# Nanobody recognition of a helix and loop surface on a DsrE family protein

A surface made of short side chains and exposed backbone poses an awkward chemical problem. It offers little hydrophobic bulk to grip, and every polar group that a binder covers loses water and needs a new partner. The site studied here, on a DsrE family protein from Sphingosinicellaceae, was largely of this kind: alanines, leucines and a glutamate lay near the ends of two helices that ran into glycine-containing loops.

The target sequence was: MPGLLLIVTDTGGERFNAAMELAAATAALGRPVALLLRGPAILDLARKPVADALSTLHELGAHIAACQTAMATHHLAADQLPDGVEPLGMIAFLSGRSDWQTLLI

The starting nanobody (VHH) sequence was: DVQLVESGGGLVHPGGSLRLSCAASGRNVRIYPMGWFRQAPGKDREFVAAITRRGRKTYYADSVQGRFTISRDNDKNSVYLQMNSLKPEDTAVYYCAAYATSIYSSSGEFKRYWGRGTQVTVSS

Predicted starting complex, target first:
């Protein structure tokens, strides 16, 4: 079953909020959802609005990942990631999901 | 390796109430988000309600919002759908679903488990 794949570059503003609503609705409908935070977006993982949105998605069964390249660039260790967020490279994240709908936000 | 059994369906007059139950068994059933779907004759299966794995958030189709309530009891591995103010348009087979993803499942890929359904008929 094709799912929804989100690549998050920016967690500010209404676009992120709308994307989180879309992802939650998609997961609630029983579709697979995967989300990767990349680049400087991984620095926002501990911010409460971001953490709350991601926790909701995780509780709906979404796969949430932090880009390993971004973690290396910003010196973020795996044990600093919130529960439910997995370190993963972009190639591994995309693997097996070629027929998914992809959104860059 | 997840089995879902629905119960509580039946015949009820418009305006009446029913409570559906879904008993889940198998590996990791406590940690799956769960949903209810329904299928009326001649129509596609449609979303009714969903609940997060710990029960902290719930989601409803617009057509049932305010009339139906999904809940769960993880100690009993059960999910419920309280249906109030029932309408003839609610007549359908109701299915319980479990959303088993790779992050909760030891065997890998996303899988949606379904029960066999329970009939709800709303008729005068």
């Amino acid at each position: 079953m094709p799912g929804l794949l989100l690549i998050v570059t920016d967690t500010g503003g209404e676009r992120f909020n709308a994307a989180m609503e879309l992802a939650a609705a998609t997961a609630a409908l029983g579709r697979p959802v995967a989300l990767l935070l990349r680049g400087p977006a991984i620095l926002d993982l501990a911010r409460k609005p971001v953490a709350d949105a991601l926790s909701t998605l995780h509780e709906l069964g979404a796969h949430i990942a932090a880009c390993q390249t971004a973690m290396a660039t910003h010196h973020l260790a795996a044990d600093q990631l919130p529960d439910g967020v997995e370190p993963l490279g972009m190639i591994a994240f995309l693997s097996g999901r070629s027929d998914w709908q992809t959104l860059l936000i | 390796d997840v089995q879902l059994v629905e119960s509580g369906g039946g015949l009820v007059h418009p305006g009446g109430s029913l409570r559906l139950s879904c008993a889940a068994s198998g590996r990791n059933v406590r940690i799956y988000p769960m949903g209810w779907f329904r299928q009326a004759p001649g129509k596609d299966r449609e979303f009714v309600a969903a609940i997060t794995r710990r029960g902290r958030k719930t989601y409803y189709a617009d057509s049932v919002q305010g009339r139906f309530t999904i809940s769960r009891d993880n100690d009993k591995n059960s999910v419920y759908l309280q249906m109030n103010s029932l309408k003839p348009e609610d007549t359908a087979v109701y299915y319980c679903a479990a959303y088993a993803t790779s992050i909760y499942s030891s065997s890998g890929e996303f899988k949606r488990y379904w029960g066999r359904g329970t009939q709800v008929t709303v008729s005068s």

All structures and outcomes were computed rather than measured, with a predicted interface deciding each comparison. Numbering is sequential along each chain and follows no antibody scheme. Every replacement was made in the binder, and each trial was compared with the current lead, initially the starting design.

## The CDR loops around the target's helix ends

The first trial combined P33L in CDR1 with F110W in CDR3, and our model estimated that binding was greatly diminished. P33 had rested against target L60, and F110 against target P32. Both replacements added bulk, so crowding was plausible, but the variant could not be placed reliably enough to show it.

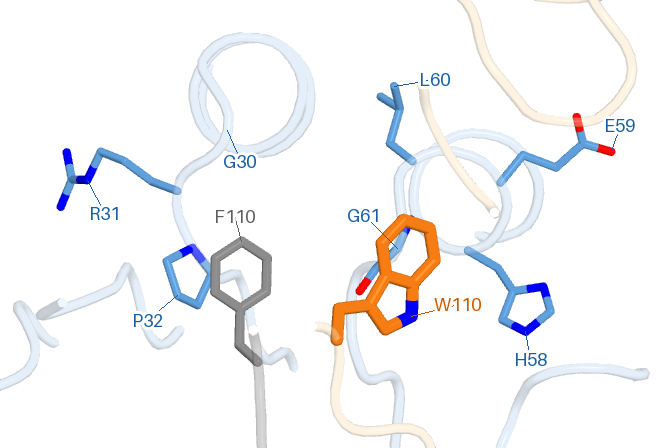
F110W, overlaid on the earlier pose near target G30, R31 and P32, with the old side chain gray, the new one orange and target residues blue. Dashes in these pictures mark polar contacts in a single prediction; a bond that most other predictions lack is treated as absent in the text.

With Y104F and F110Y in CDR3, the binder was predicted to bind about as tightly as before. Y104 had hydrogen-bonded to the backbone of target H58 and touched target G61, whereas F104 made no lasting contact. Y110 still met target P32. The contacts of Y104 thus seemed dispensable, unless Y110 compensated. Neither replacement was kept.

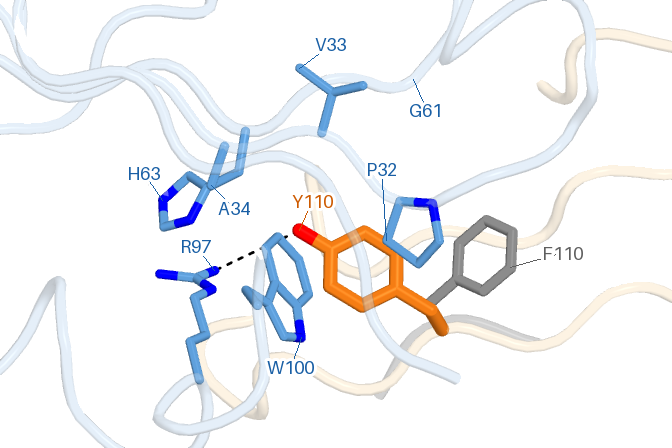
F110Y beside target P32, V33 and G61.

Upon the CDR2 replacements R53Y and R54F, the complex was predicted to form far less readily. R53 had shared a backbone hydrogen bond with target E59, and R54 had made a salt bridge to it. No dependable pose emerged, although exchanging two cations for aromatic rings may have suited this acidic spot poorly.

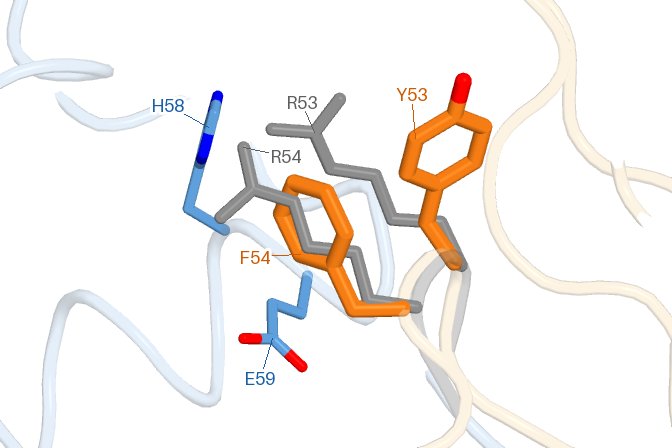
R53Y and R54F beside target H58 and E59.

Our model estimated that P33T with R54K diminished binding. T33 traded nonpolar contact with target L60 for a hydrogen bond to its backbone, and K54 bonded to target E59 through its own backbone, without the salt bridge. Binder T52 and R56 gained bonds to that glutamate, but CDR3 lost packing against target G61 and H63. The starting design remained the current lead.

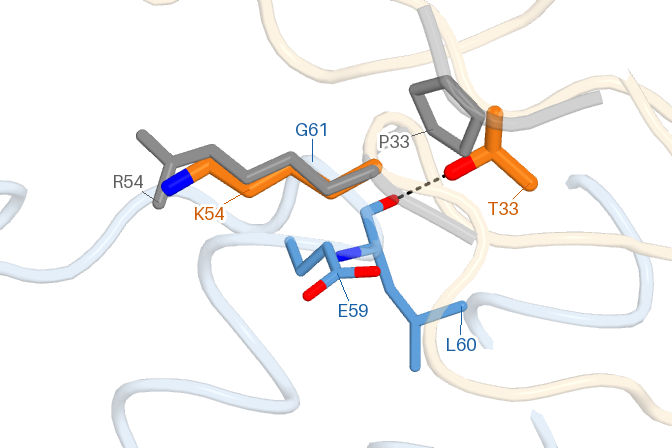
P33T and R54K beside target E59, L60 and G61.

## CDR3 and the glutamate-facing part of CDR2

With Y104T and F110Y, the binder was predicted to bind more tightly, and this variant became the current lead. T104 gave up the contacts with target H58 and G61, while Y110 stayed against target P32. Binder R53 gained a bond to the target H58 backbone, and binder K57 lost one to target T56. Comparison with the earlier Y104F and F110Y pair pointed to threonine as the useful difference, though the contacts did not explain why.

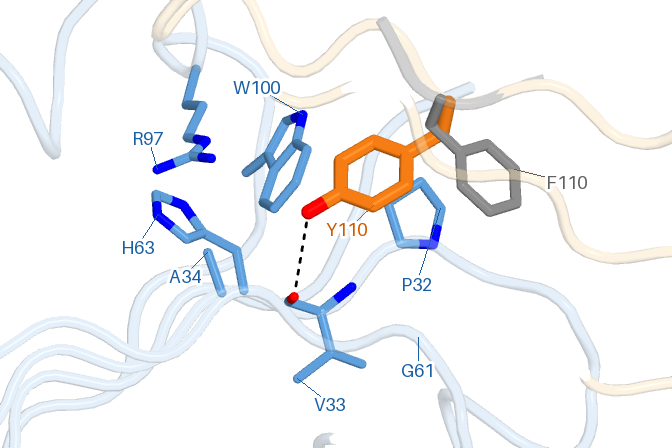
F110Y with target P32, G61 and H63.

Upon introducing R54S, Y99W and R112Q, the complex was predicted to form more readily, and all three were carried forward. S54 replaced the salt bridge to target E59 with side-chain and backbone hydrogen bonds. In CDR3, W99 covered target A28 and G30 as tyrosine had, but bonded to the target backbone at A27 and L60 instead of A28. Q112 stayed against target M1 and bonded to the target G30 backbone. A broad indole may suit the gap between the helix ends, but its contribution was not isolated.

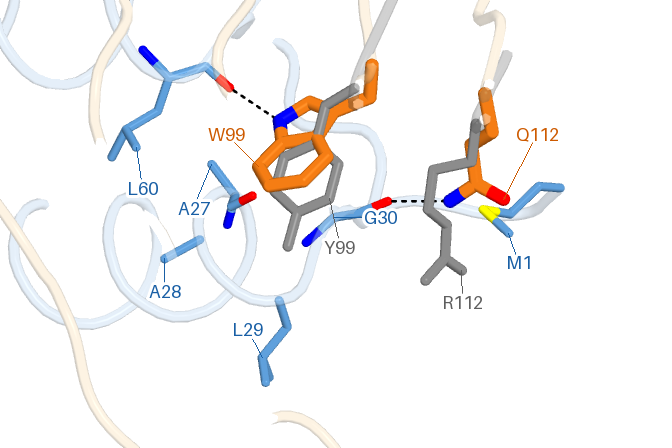
Y99W and R112Q among target M1, A27, A28, G30 and L60.

Our model estimated that T52S, R53L and T101S together greatly diminished binding, and they were discarded. S52 and L53 retained hydrogen bonds to target E59, but S52, lacking threonine's methyl group, lost target L60, and L53 lost the bond to target H58. T101 had only grazed the target, and S101 made no stable contact. The binder shifted and W99 lost its bonds to the target backbone, suggesting a disturbance well beyond the replaced residues.

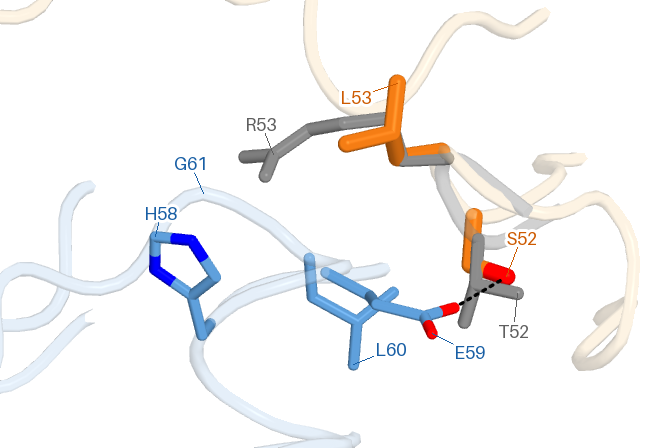
R53L and T52S near target H58, E59 and L60.

## The patch around target A28 and L60

With W99H and S106L in CDR3, the binder was predicted to bind far less tightly, so the current lead stood. H99 kept contact with target G30 but lost target A28 and the bonds to both helix ends. Binder position 106 merely brushed the target before and after, which made the smaller, more polar ring at 99 the likelier cause.

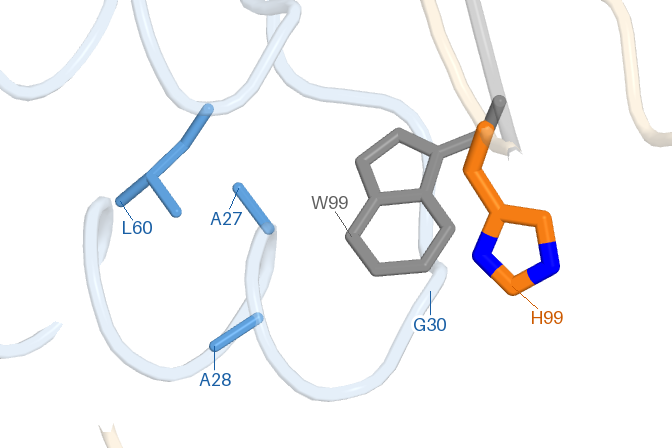
W99H among target A27, A28, G30 and L60.

Upon the single CDR2 replacement Y59R, the complex was predicted to form far less readily. Y59 had lain against target A28 and L60, whereas R59 touched target A24 instead. A flexible, charged side chain was probably a poor substitute for a flat ring over this nonpolar patch, and tyrosine was retained.

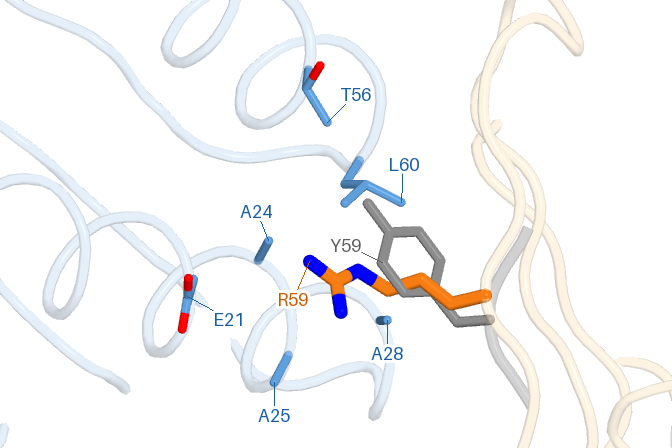
Y59R near target A24, A28 and L60.

Our model estimated that P33A boosted binding, and this variant became the current lead. Alanine preserved the contact with target L60. Binder K57 regained its bond to target T56, and binder T101 formed a backbone-to-backbone bond with target G61, although contacts with target M1 were lost. Removing the proline ring may have let the neighbouring loops settle closer, consistent with the poorer predictions for variants carrying the larger leucine or threonine.

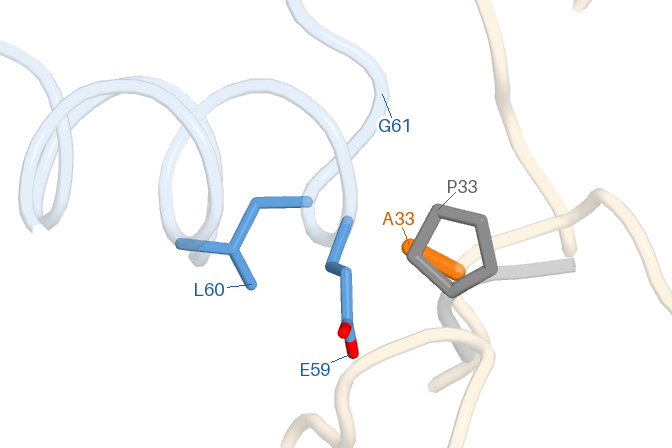
P33A beside target E59, L60 and G61.

With Y59N, A100Q and S107T, the binder was predicted to bind far less tightly, and none was kept. The model found no reliable arrangement for the complex. In the current lead, CDR3 residue A100 only skimmed target G61 and S107 had no steady partner, so removal of the Y59 ring from target A28 and L60 was a reasonable suspect.

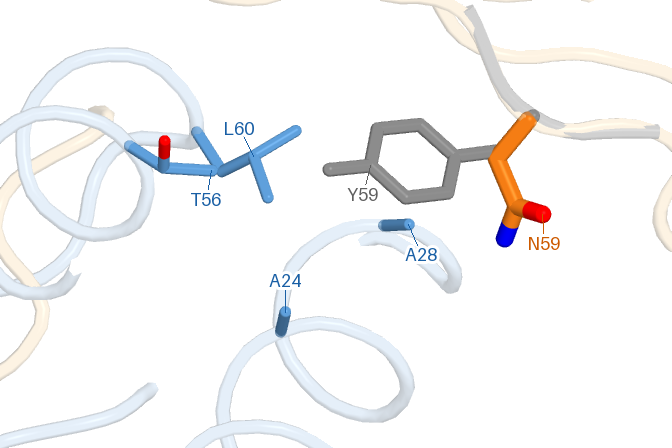
Y59N, overlaid on the earlier pose near target A24, A28 and L60.

Upon introducing A33L, S107I and Y110M, the complex was predicted to form far less readily, and the variant was dropped. A33 had touched target L60, while Y110 had bonded to the target G30 backbone and lain along target R31 and P32. The new contacts could not be established. Both variants with leucine at binder position 33 lacked a credible pose, suggesting limited room there, though leucine was never tested alone.

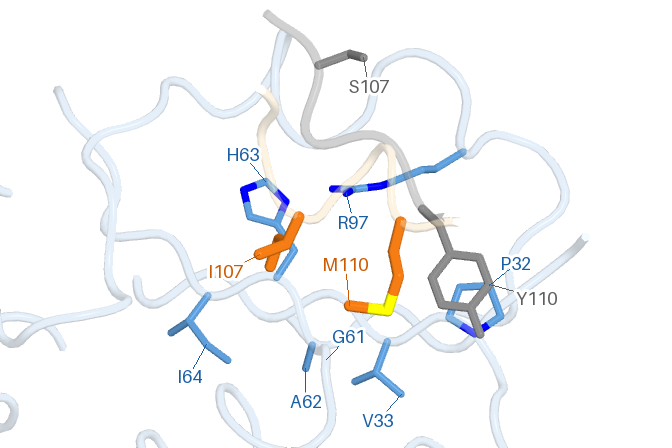
Y110M and S107I, overlaid on the earlier pose near target P32, H63 and R97.

## The polar contacts of target E59

Our model estimated that T52R, A100I and I103V together greatly diminished binding, leaving the current lead unchanged. T52 had bonded to target E59 while touching target L60, A100 had been near target G61, and I103 had met target H63 and E86. Arginine may have been too long for the space threonine occupied, despite its complementary charge, but the pose was too uncertain to assign a cause.

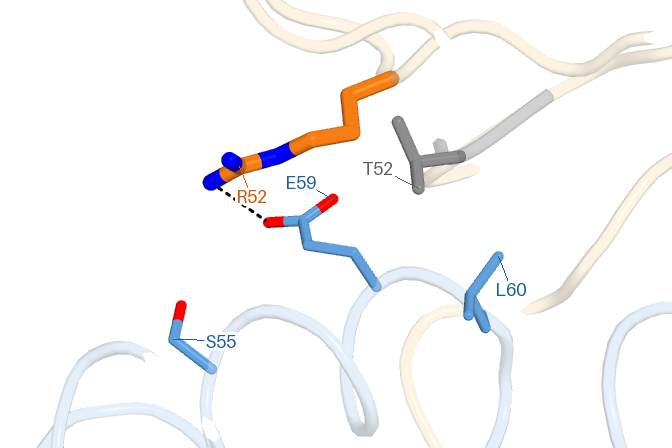
T52R near target S55, E59 and L60.

With S54N alone, the binder was predicted to bind less tightly, and serine stayed. N54 kept the backbone bond to target E59 but lost the side-chain bond. That glutamate also lost its hydrogen bond from binder T52 and its salt bridge with binder R56. The short hydroxyl side chain apparently fitted a network around the carboxylate that the larger amide disturbed.

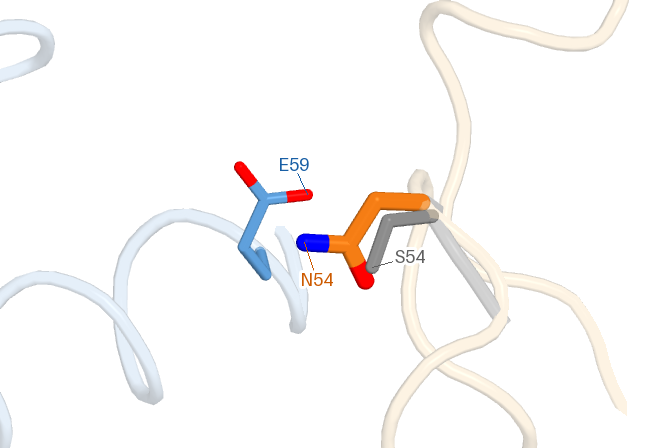
S54N beside target E59.

## CDR3 against the target's loops

Upon the replacement Y110W, the complex was predicted to form about as readily as before, and tyrosine was kept. W110 lost the hydrogen bond to the target G30 backbone but lay across target G30, R31 and P32. Its wider aromatic face may have offset the missing bond.

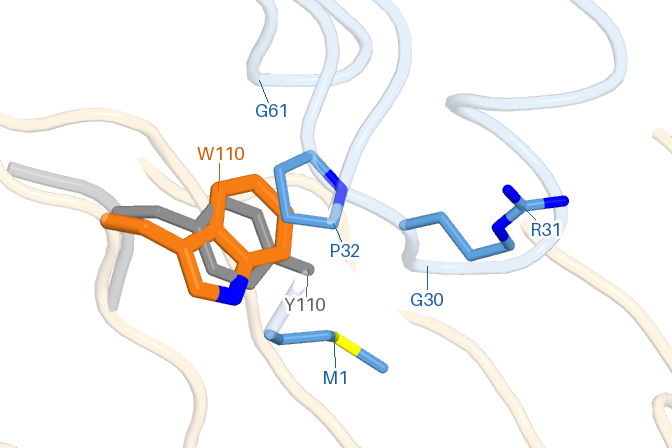
Y110W along target G30, R31 and P32.

Our model estimated that Y110V greatly diminished binding, and it was not adopted. Valine touched target P32 and target W100 but no longer engaged target G30 or R31. Elsewhere, binder S54 lost its backbone bond to target E59, and binder I103 left target E86. A short, branched side chain seemed unable to span the loop as the aromatic rings had.

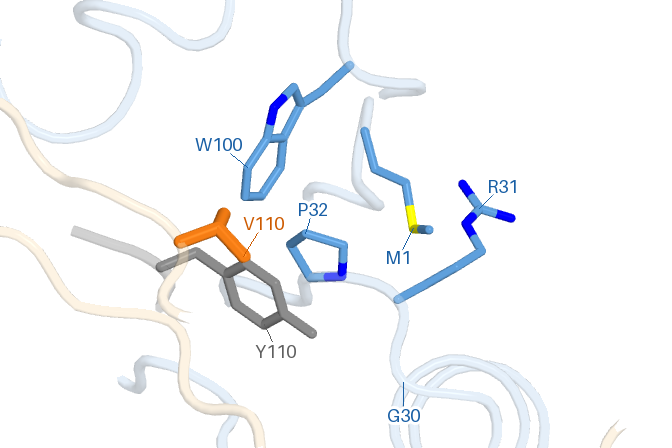
Y110V near target G30, R31, P32 and W100.

With T101Q and Y110L, the binder was predicted to bind far less tightly, and both were discarded. T101 had bonded to the target G61 backbone through its hydroxyl and its own backbone, and had touched target H63; Q101 held none of these contacts. L110 moved from the target's G30 to P32 loop onto target G61. The whole binder shifted, and W99 lost its bond to target L60.

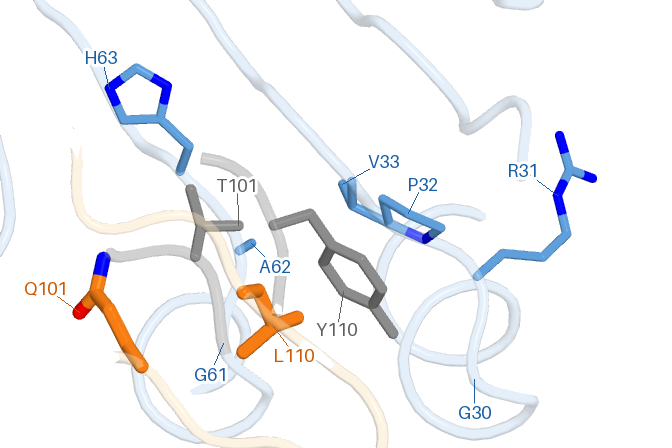
Y110L and T101Q near target G30, P32, G61 and H63.

Upon introducing A100V and Y110L, the complex was predicted to form less readily, and the current lead was retained. V100 made fuller contact with target G61, but L110 kept only target P32. Binder T101 lost its side-chain bond to target G61, while binder I103 gained contacts with target L88 and R97. The milder loss than in the preceding trial suggested that T101Q had been harmful, that A100V partly compensated for leucine, or both.

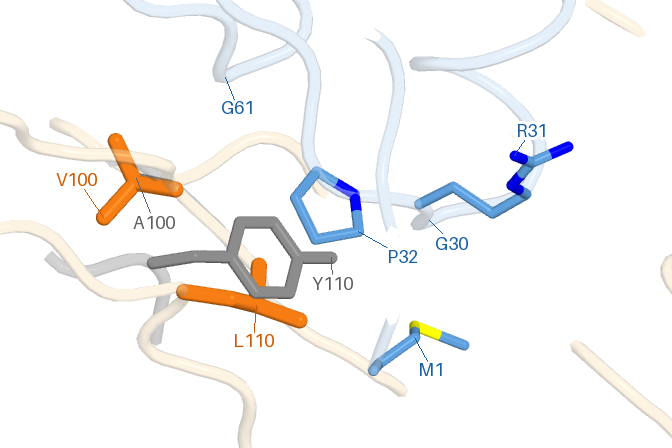
Y110L and A100V near target G30, R31, P32 and G61.

## The assembled interface

The best design carried P33A, R54S, Y99W, Y104T, F110Y and R112Q. Its interface was modelled with confidence, and its predicted binding was far better than that of the starting nanobody.

Its sequence was: DVQLVESGGGLVHPGGSLRLSCAASGRNVRIYAMGWFRQAPGKDREFVAAITRSGRKTYYADSVQGRFTISRDNDKNSVYLQMNSLKPEDTAVYYCAAWATSITSSSGEYKQYWGRGTQVTVSS

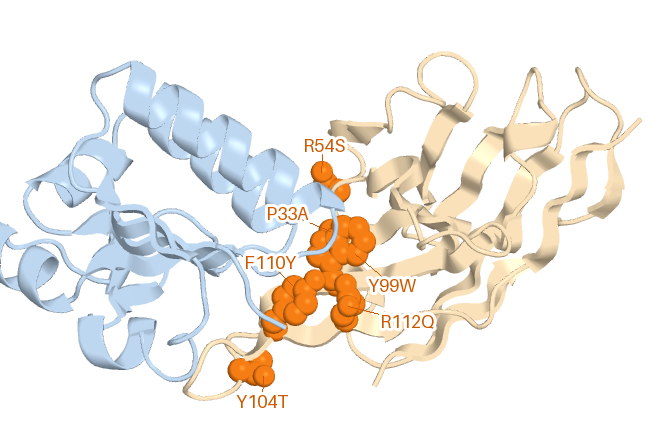
The whole final complex, with the target pale blue, the binder pale orange and the side chains that differ from the start as orange spheres.

The predictions favored aromatic cover for the target's nonpolar surface, combined with hydrogen bonds to its exposed backbone. Binder Y59 lay over target A28 and L60, binder W99 linked the two helix ends, and tyrosine or tryptophan at binder position 110 spanned target G30 to P32. Framework residues F37 and F47 added contact with target L29.

Between these rings, the predictions favored small binder side chains: alanine at 33 against target L60, threonine at 52 and serine at 54 around target E59, and threonine at 101 beside target G61. Binder R56 supplied the salt bridge to the glutamate. The clearest changes to avoid, each tested alone, were arginine at 59, valine at 110 and asparagine at 54. Combined replacements argued more tentatively against bulk at 33 or 52, a smaller ring at 99, replacing T101, and leucine or methionine at 110.